Side-chain recognition between a minibinder and a DUF1491 family protein

The target was a DUF1491 family protein from Alphaproteobacteria: MSGSELKSEIWVKALLRTAQAHGAAGHVVRRGHGEAGAVLVKVARLDGTARLLVPARDGAGTRLFLDLTGKTAGPDEMSIDAYLAKRASQDDDIWIIEIEDKDGRSFISERVD

The starting design was a minibinder of 78 residues: MRSRGLEVDASVVERPNGNPELHVIVRRDGEVVAFGRAFRPRNSPKYVAEIPLLGADEDDEEIAEIIRRAFREFIESQ

Structure prediction before any mutation:
Amino acid sequence: MSGSELKSEIWVKALLRTAQAHGAAGHVVRRGHGEAGAVLVKVARLDGTARLLVPARDGAGTRLFLDLTGKTAGPDEMSIDAYLAKRASQDDDIWIIEIEDKDGRSFISERVD
Amino acid sequence: MRSRGLEVDASVVERPNGNPELHVIVRRDGEVVAFGRAFRPRNSPKYVAEIPLLGADEDDEEIAEIIRRAFREFIESQ
């Protein structure tokens, strides 16, 4: 978290700008802590399904995203929305971002596992 | 080859509210097979655990126990 990482708000703006540049739509569903809030990303495929991407840290402290679709929630979009609402009820700091792209692209530059 | 190739990666993640969160990533041969997250919900004295990515094969109970042990150690250190 320290030093060279972008504030969450800036990272979110960059993500949304990148999605828009590639012809996808993006929205802030829920604003979190501007400096250090975890950013959870749903990629809606526009057919009733979506991806659920959650941030994690590896043992070196490097941020990555994990694709938990079909494991924690989904692939149906409604179950992902229910999971995200639960996360929001437990934590004021998180951001929830929705990307709309029929091909399921997230535009996340970090590793997605 | 149930236990062979399991790699456990744990990290304590600081949060803005001052309640750290534990992330445990378990990989088999480089592939993520489990993710554990322990955190303290808002206004709760207790940690809650999430362990998605289970139920894929016969190693699931061994993987769950690895993650539970990491959670116990983390909670005791708080």

The site spanned strands, loops and a helix of the target. The strands presented nonpolar Ala56, Leu64 and Leu66 alongside Arg57 and Asp58. The helix carried Tyr83, Lys86, Arg87 and Gln90, and led into an acidic loop of Asp91, Asp92 and Asp93. The binder met this surface with four strands and their adjoining loops. Every structure and outcome described here reflects how a prediction model saw the interface, and none was measured in a laboratory.

The first trial made the mutation R37F in the binder's third strand, where Arg37 lay against the target's Arg87, bringing like charges together. Predicted binding was improved, and the variant became the running best. Phe37 still rested on Arg87, so the likely benefit was relief of repulsion with packing preserved; an aromatic ring is also a natural partner for arginine. Nearby, binder Phe39 shifted from target Gln90 to Asp91, binder Val48 reached Gln90, and binder Arg42 lost a backbone hydrogen bond to Gln90 while gaining a salt bridge to target Asp93.

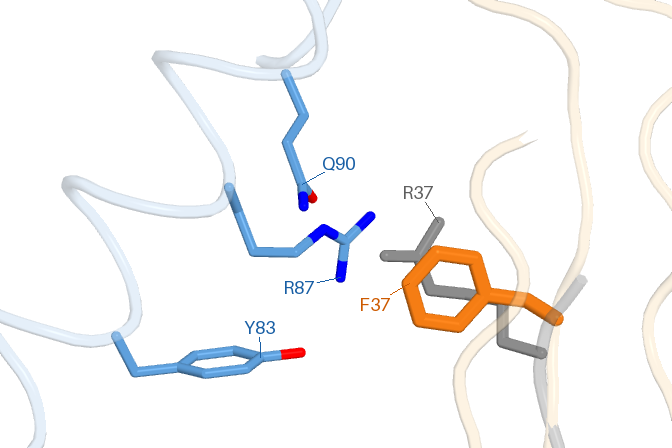
R37F, with the old side chain in gray, the new one in orange, and target residues Tyr83, Arg87 and Gln90 in blue. These views use one predicted model apiece and draw its polar contacts as dashes; a bond that most other predictions lack is treated as absent in the text.

The second trial, F35I, changed another residue of that strand, whose ring covered the target's Ala56 and Leu66. The result was a large predicted loss. The binder could no longer be placed on the target with confidence, so no contacts could be assigned to Ile35. Isoleucine is hydrophobic too, which suggests that this patch needed the reach and broad face of the ring.

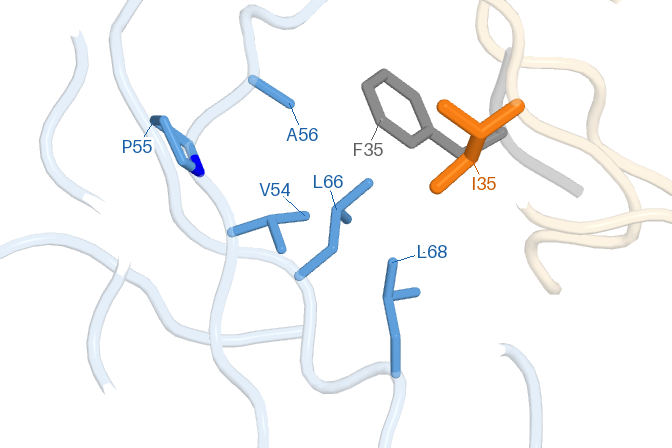
F35I, shown with target residues Val54, Ala56, Leu66 and Leu68.

The third trial combined P16K/E50F. The binder's loop residue Pro16 had nestled against target His33, Ala36 and Asp93. In the running best, Glu50 of the fourth strand formed a salt bridge with target Lys86 and a hydrogen bond with Gln90. The pair ranked far worse. Lys16 retained only His33, and Phe50 merely grazed the glutamate's former partners. Losing polar bonds to the target helix is a plausible cause, although the effects of the two mutations could not be separated.

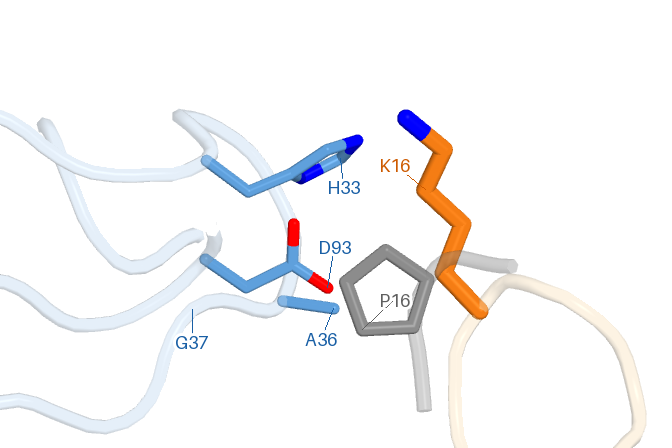
P16K beside the target's His33, Ala36, Gly37 and Asp93.

In the fourth trial, H23N replaced a second-strand histidine that touched target Ala56 and hydrogen-bonded to the backbone of Arg57. Predicted binding was essentially unchanged, and the histidine stayed. Asn23 preserved the hydrogen bond but gave up the packing, implying that an amide could supply what mattered here.

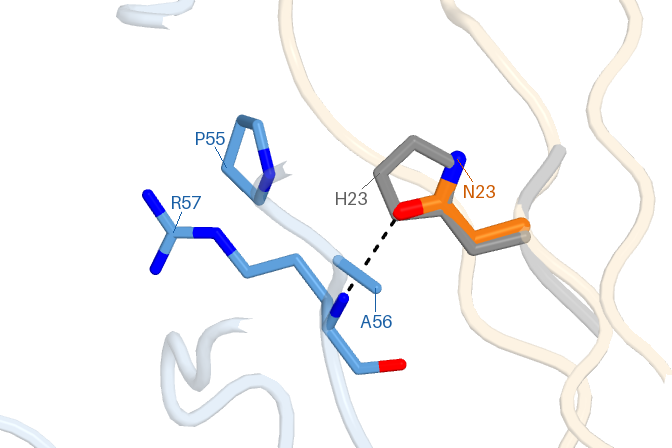
H23N with Pro55, Ala56 and Arg57 of the target.

The fifth trial was F39K/E50R. Binder Phe39, in the third strand, had leaned on target Asp91, while Glu50 engaged the target's Lys86 and Gln90. Together the mutations were predicted to destabilize the complex greatly. Lys39 formed a salt bridge with Asp91, but the binder's Arg15 lost its bridges to Asp91 and Asp93, and Arg50 scarcely reached Gln90. The new ion pair may simply have displaced existing ones, while charge reversal at position 50 removed another. Either mutation could have been responsible.

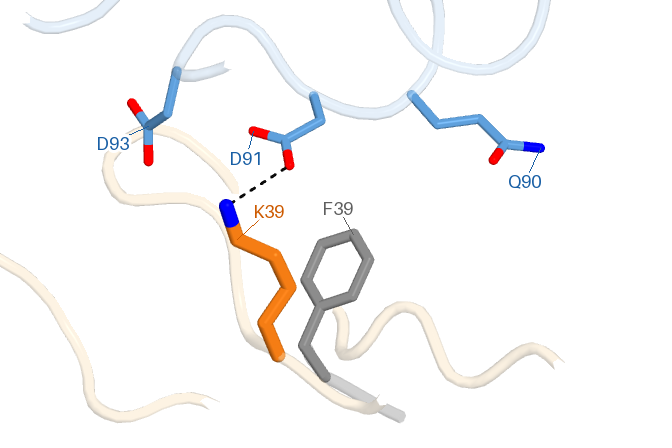
F39K and the target residues Gln90, Asp91 and Asp93.

The sixth trial, E50P/P52L, replaced the same glutamate along with the binder's loop residue Pro52, which contacted target Leu68 and made a backbone hydrogen bond to Thr72. Predicted binding was reduced. Pro50 had no consistent partner, Leu52 only brushed the target, and binder Leu54 took over from Leu53 against the target's Leu68 and Lys71. The missing glutamate bonds may again have mattered, but proline also suits strands poorly, and the altered loop offered a further explanation.

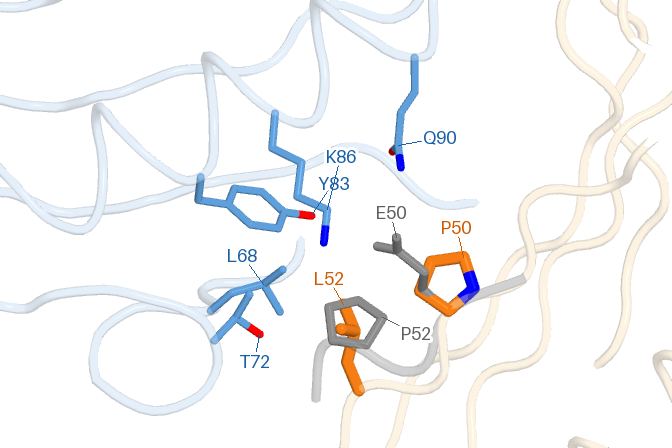
E50P/P52L among target residues Leu68, Thr72, Tyr83, Lys86 and Gln90.

The seventh trial, R42S, removed a binder loop arginine that was paired with target Asp93. The variant ranked about the same and was not retained. Ser42 made no lasting contact with the target. The salt bridge apparently contributed little, as is common when water competes effectively for both charges.

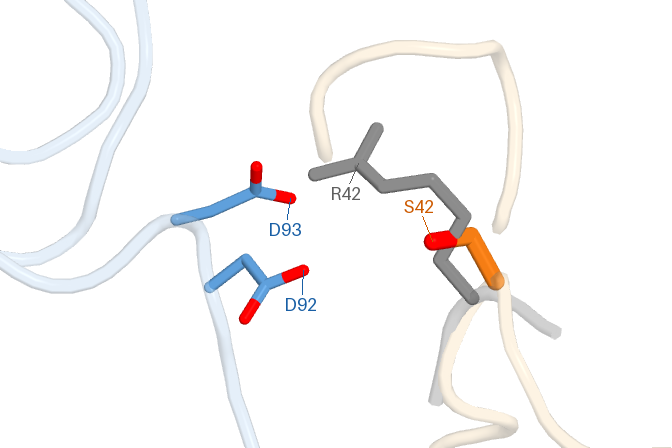
R42S near the target's Asp92 and Asp93.

The eighth trial made two loop mutations, P16G/G30A. Binder Pro16 sat against target His33, Ala36 and Asp93, whereas Gly30 had only a glancing contact with target Arg111. There was no clear predicted gain or loss, and the running best stood. Gly16 kept faint contact with His33 and Ala36, and Ala30 had no regular partner. The proline's packing thus seemed dispensable. This cast more suspicion on E50F in the third trial, although lysine at position 16 could have carried its own penalty.

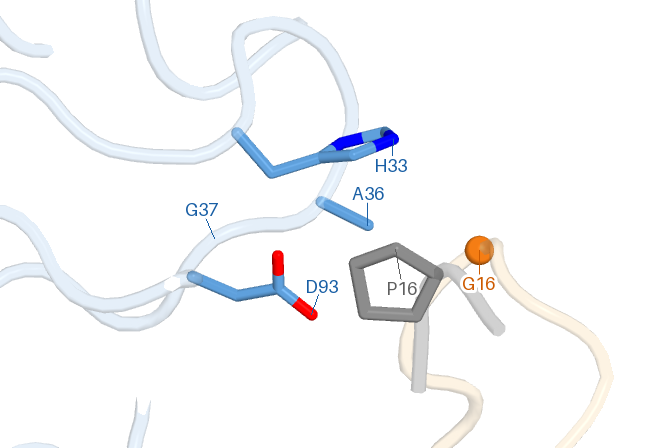
P16G, shown with His33, Ala36, Gly37 and Asp93 of the target.

In the ninth trial, F37Y added a hydroxyl to the binder ring lying on target Arg87. The mutation was computed to be roughly neutral, so phenylalanine remained. Tyr37 maintained the packing and added a hydrogen bond to Arg87. That bond may only have repaid the cost of taking the hydroxyl out of water, leaving the two rings about equivalent.

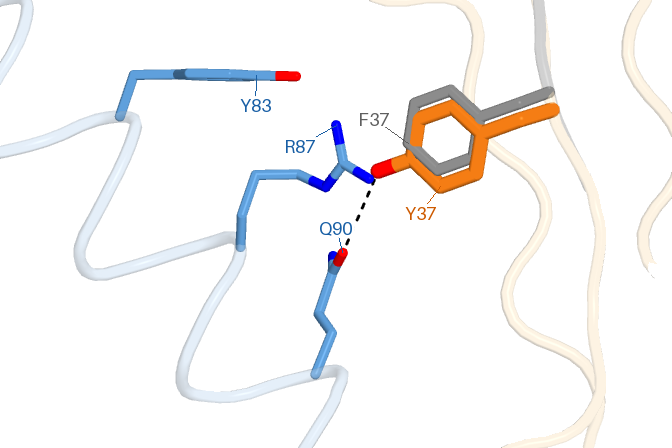
F37Y alongside target residues Tyr83, Arg87 and Gln90.

The tenth trial, V32N, altered a third-strand valine in contact with the target's Leu66 and Asp113. Predicted binding stayed about level, and valine was kept. Asn32 hydrogen-bonded to Asp113, while the valine's packing and the salt bridge from binder Arg27 to Asp113 disappeared. The gained and lost interactions may have roughly cancelled.

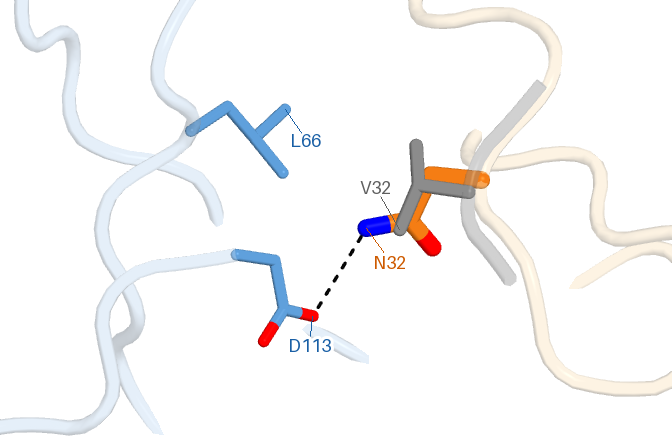
V32N with the target's Leu66 and Asp113.

The eleventh trial made two charge-preserving mutations, D9E/R15K. Asp9, in the binder's first strand, had touched target Gly59, and the loop residue Arg15 had formed salt bridges with target Asp91 and Asp93. The pair produced a predicted gain and joined R37F in the running best. The longer Glu9 lay against target Asp58 and Gly59 and hydrogen-bonded to the Gly59 backbone, while Lys15 kept only the bridge to Asp91. The added reach may have outweighed both the like charge of Asp58 and the loss of binder Ser11's hydrogen bond to that residue's backbone. Neither mutation was tested alone, however, so the credit belonged to the pair.

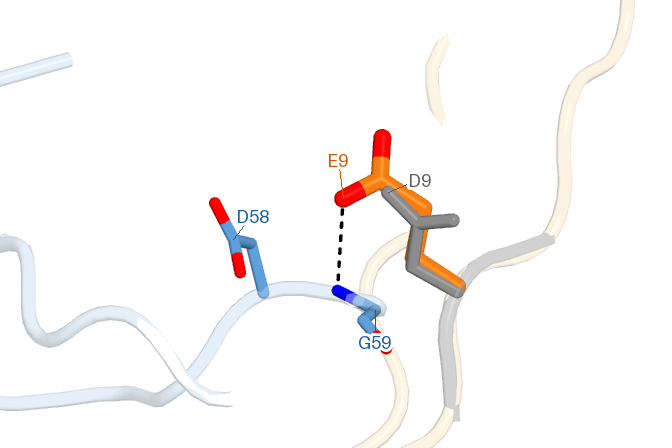
D9E beside Asp58 and Gly59 of the target.

The twelfth trial, V32F/F39R, changed two third-strand residues. Val32 had contacted target Leu66 and Asp113, and Phe39 now touched both Gln90 and Asp91 of the target. The combination was computed to be strongly unfavorable. Phe32 extended its packing to target Leu68. Arg39 hydrogen-bonded to Gln90 but pressed a positive charge against target Arg87, and binder Glu50 lost its salt bridge to target Lys86. Repulsion at the helix and excess bulk at position 32 were both possible causes. Lysine and arginine at position 39 had now each accompanied a large predicted loss, always with a second mutation.

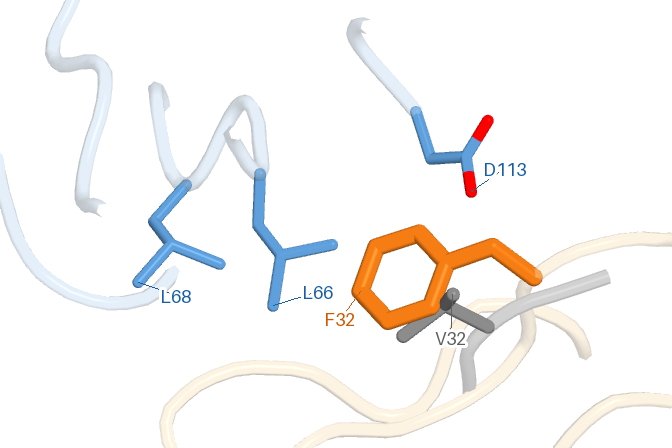
V32F and target residues Leu66, Leu68 and Asp113.

The thirteenth trial, H23Q, returned to the histidine that met target Ala56 and the Arg57 backbone. It ranked on a par with the running best and was not adopted. Like asparagine, glutamine kept the backbone hydrogen bond, supporting the view that several polar side chains could serve. Binder Ile25 lost contact with target Asp58 and Leu64, and binder Val32 with target Leu66, while binder Pro52 gained packing against target Thr72.

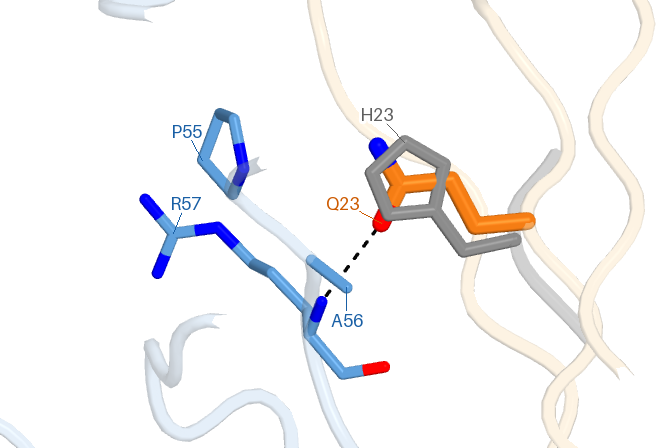
H23Q, shown with the target's Pro55, Ala56 and Arg57.

The fourteenth trial was I25V/V32K. In the running best, Ile25 of the second strand rested on target Asp58 and Leu64, and Val32 on target Leu66 and Asp113. Predicted binding was sharply reduced. No reliable arrangement of the complex emerged, leaving the new contacts unknown. Shortening one nonpolar side chain while making another long and charged may have disrupted coverage of the target's leucines, but the share of each mutation was unresolved.

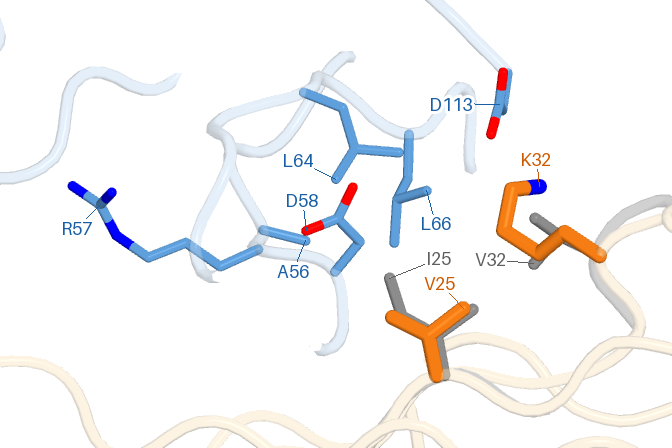
I25V/V32K with target residues including Asp58, Leu64, Leu66 and Asp113.

The fifteenth trial paired R27F/P41V. The binder's second-strand Arg27 had formed a salt bridge with target Asp113 while lying close to target Arg111, and the loop residue Pro41 had just skimmed target Gln90. The predicted effect was negligible, and neither mutation was carried forward. Phe27 hardly reached Arg111, Val41 had no persistent contact, and binder Ser11 gained hydrogen bonds to the target backbone at Arg57 and Asp58. Unlike R37F, this replacement of arginine removed an attraction along with a repulsion and gave the ring little to rest on, which may explain the difference.

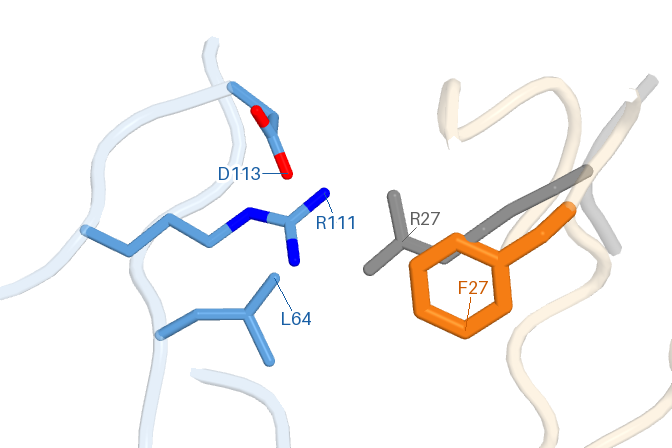
R27F with Leu64, Arg111 and Asp113 of the target.

In the sixteenth trial, K15H replaced the binder loop lysine paired with target Asp91. Predicted binding was much the same, and lysine stayed. His15 hydrogen-bonded to Asp91 and lay against target Asp93, suggesting that a hydrogen bond with some packing could stand in for the salt bridge.

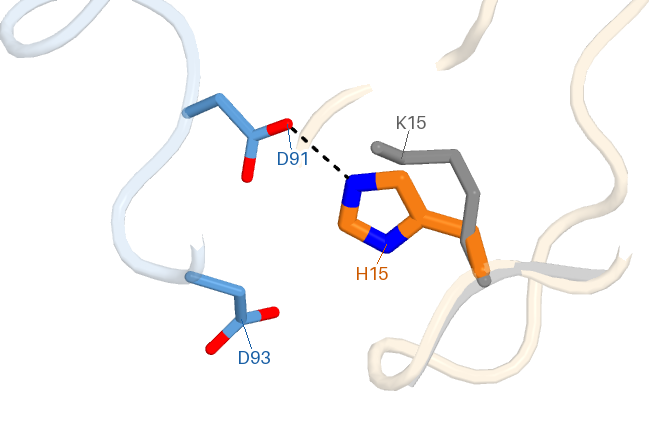
K15H next to target residues Asp91 and Asp93.

The seventeenth trial, V32H, changed only the valine that touched target Leu66 and Asp113. It was predicted to destabilize the complex. His32 contacted the same residues, while binder Ile25 lost its contact with target Leu64. These contacts did not explain the outcome, since the same loss had been tolerated with H23Q. A size limit at position 32 would fit the series: compact asparagine was accepted, whereas histidine, phenylalanine and lysine all appeared in variants that ranked worse, the latter two with another mutation.

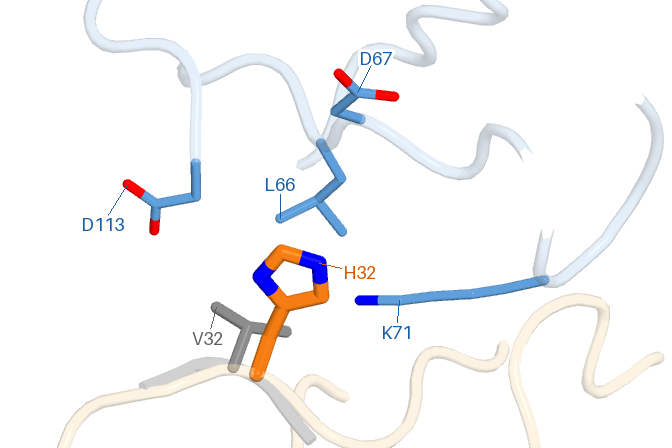
V32H among the target's Leu66, Asp67, Lys71 and Asp113.

The best design overall was D9E/R15K/R37F, reached in the eleventh trial, and it ranked far better than the start in predicted binding. Its sequence was: MRSRGLEVEASVVEKPNGNPELHVIVRRDGEVVAFGFAFRPRNSPKYVAEIPLLGADEDDEEIAEIIRRAFREFIESQ

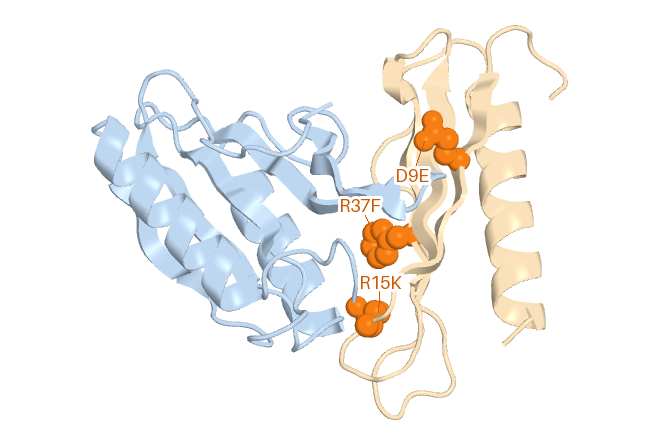
The final complex, with the target in pale blue, the binder in pale orange, and the side chains of D9E/R15K/R37F as orange spheres.

Taken together, the predictions favored aromatic side chains on the binder's third strand. Position 35 called for phenylalanine over target Ala56 and Leu66, and position 37 for phenylalanine or tyrosine against target Arg87. Glu9, reaching the target backbone at Gly59, was favored jointly with Lys15 opposite target Asp91, where histidine also served. Position 23 accepted each tested side chain, all hydrogen-bonding to the target's Arg57 backbone, and position 32 suited a compact residue. Paired mutations gave less direct support for keeping the binder's Ile25 and Phe39, and its Glu50 facing target Lys86 and Gln90. Binder positions 16, 27, 30, 41 and 42 each tolerated at least one replacement. The predictions argued against placing a positive charge beside target Arg87, removing the ring at position 35 or enlarging position 32, and more tentatively against a basic residue at position 39 or the loss of the glutamate at position 50.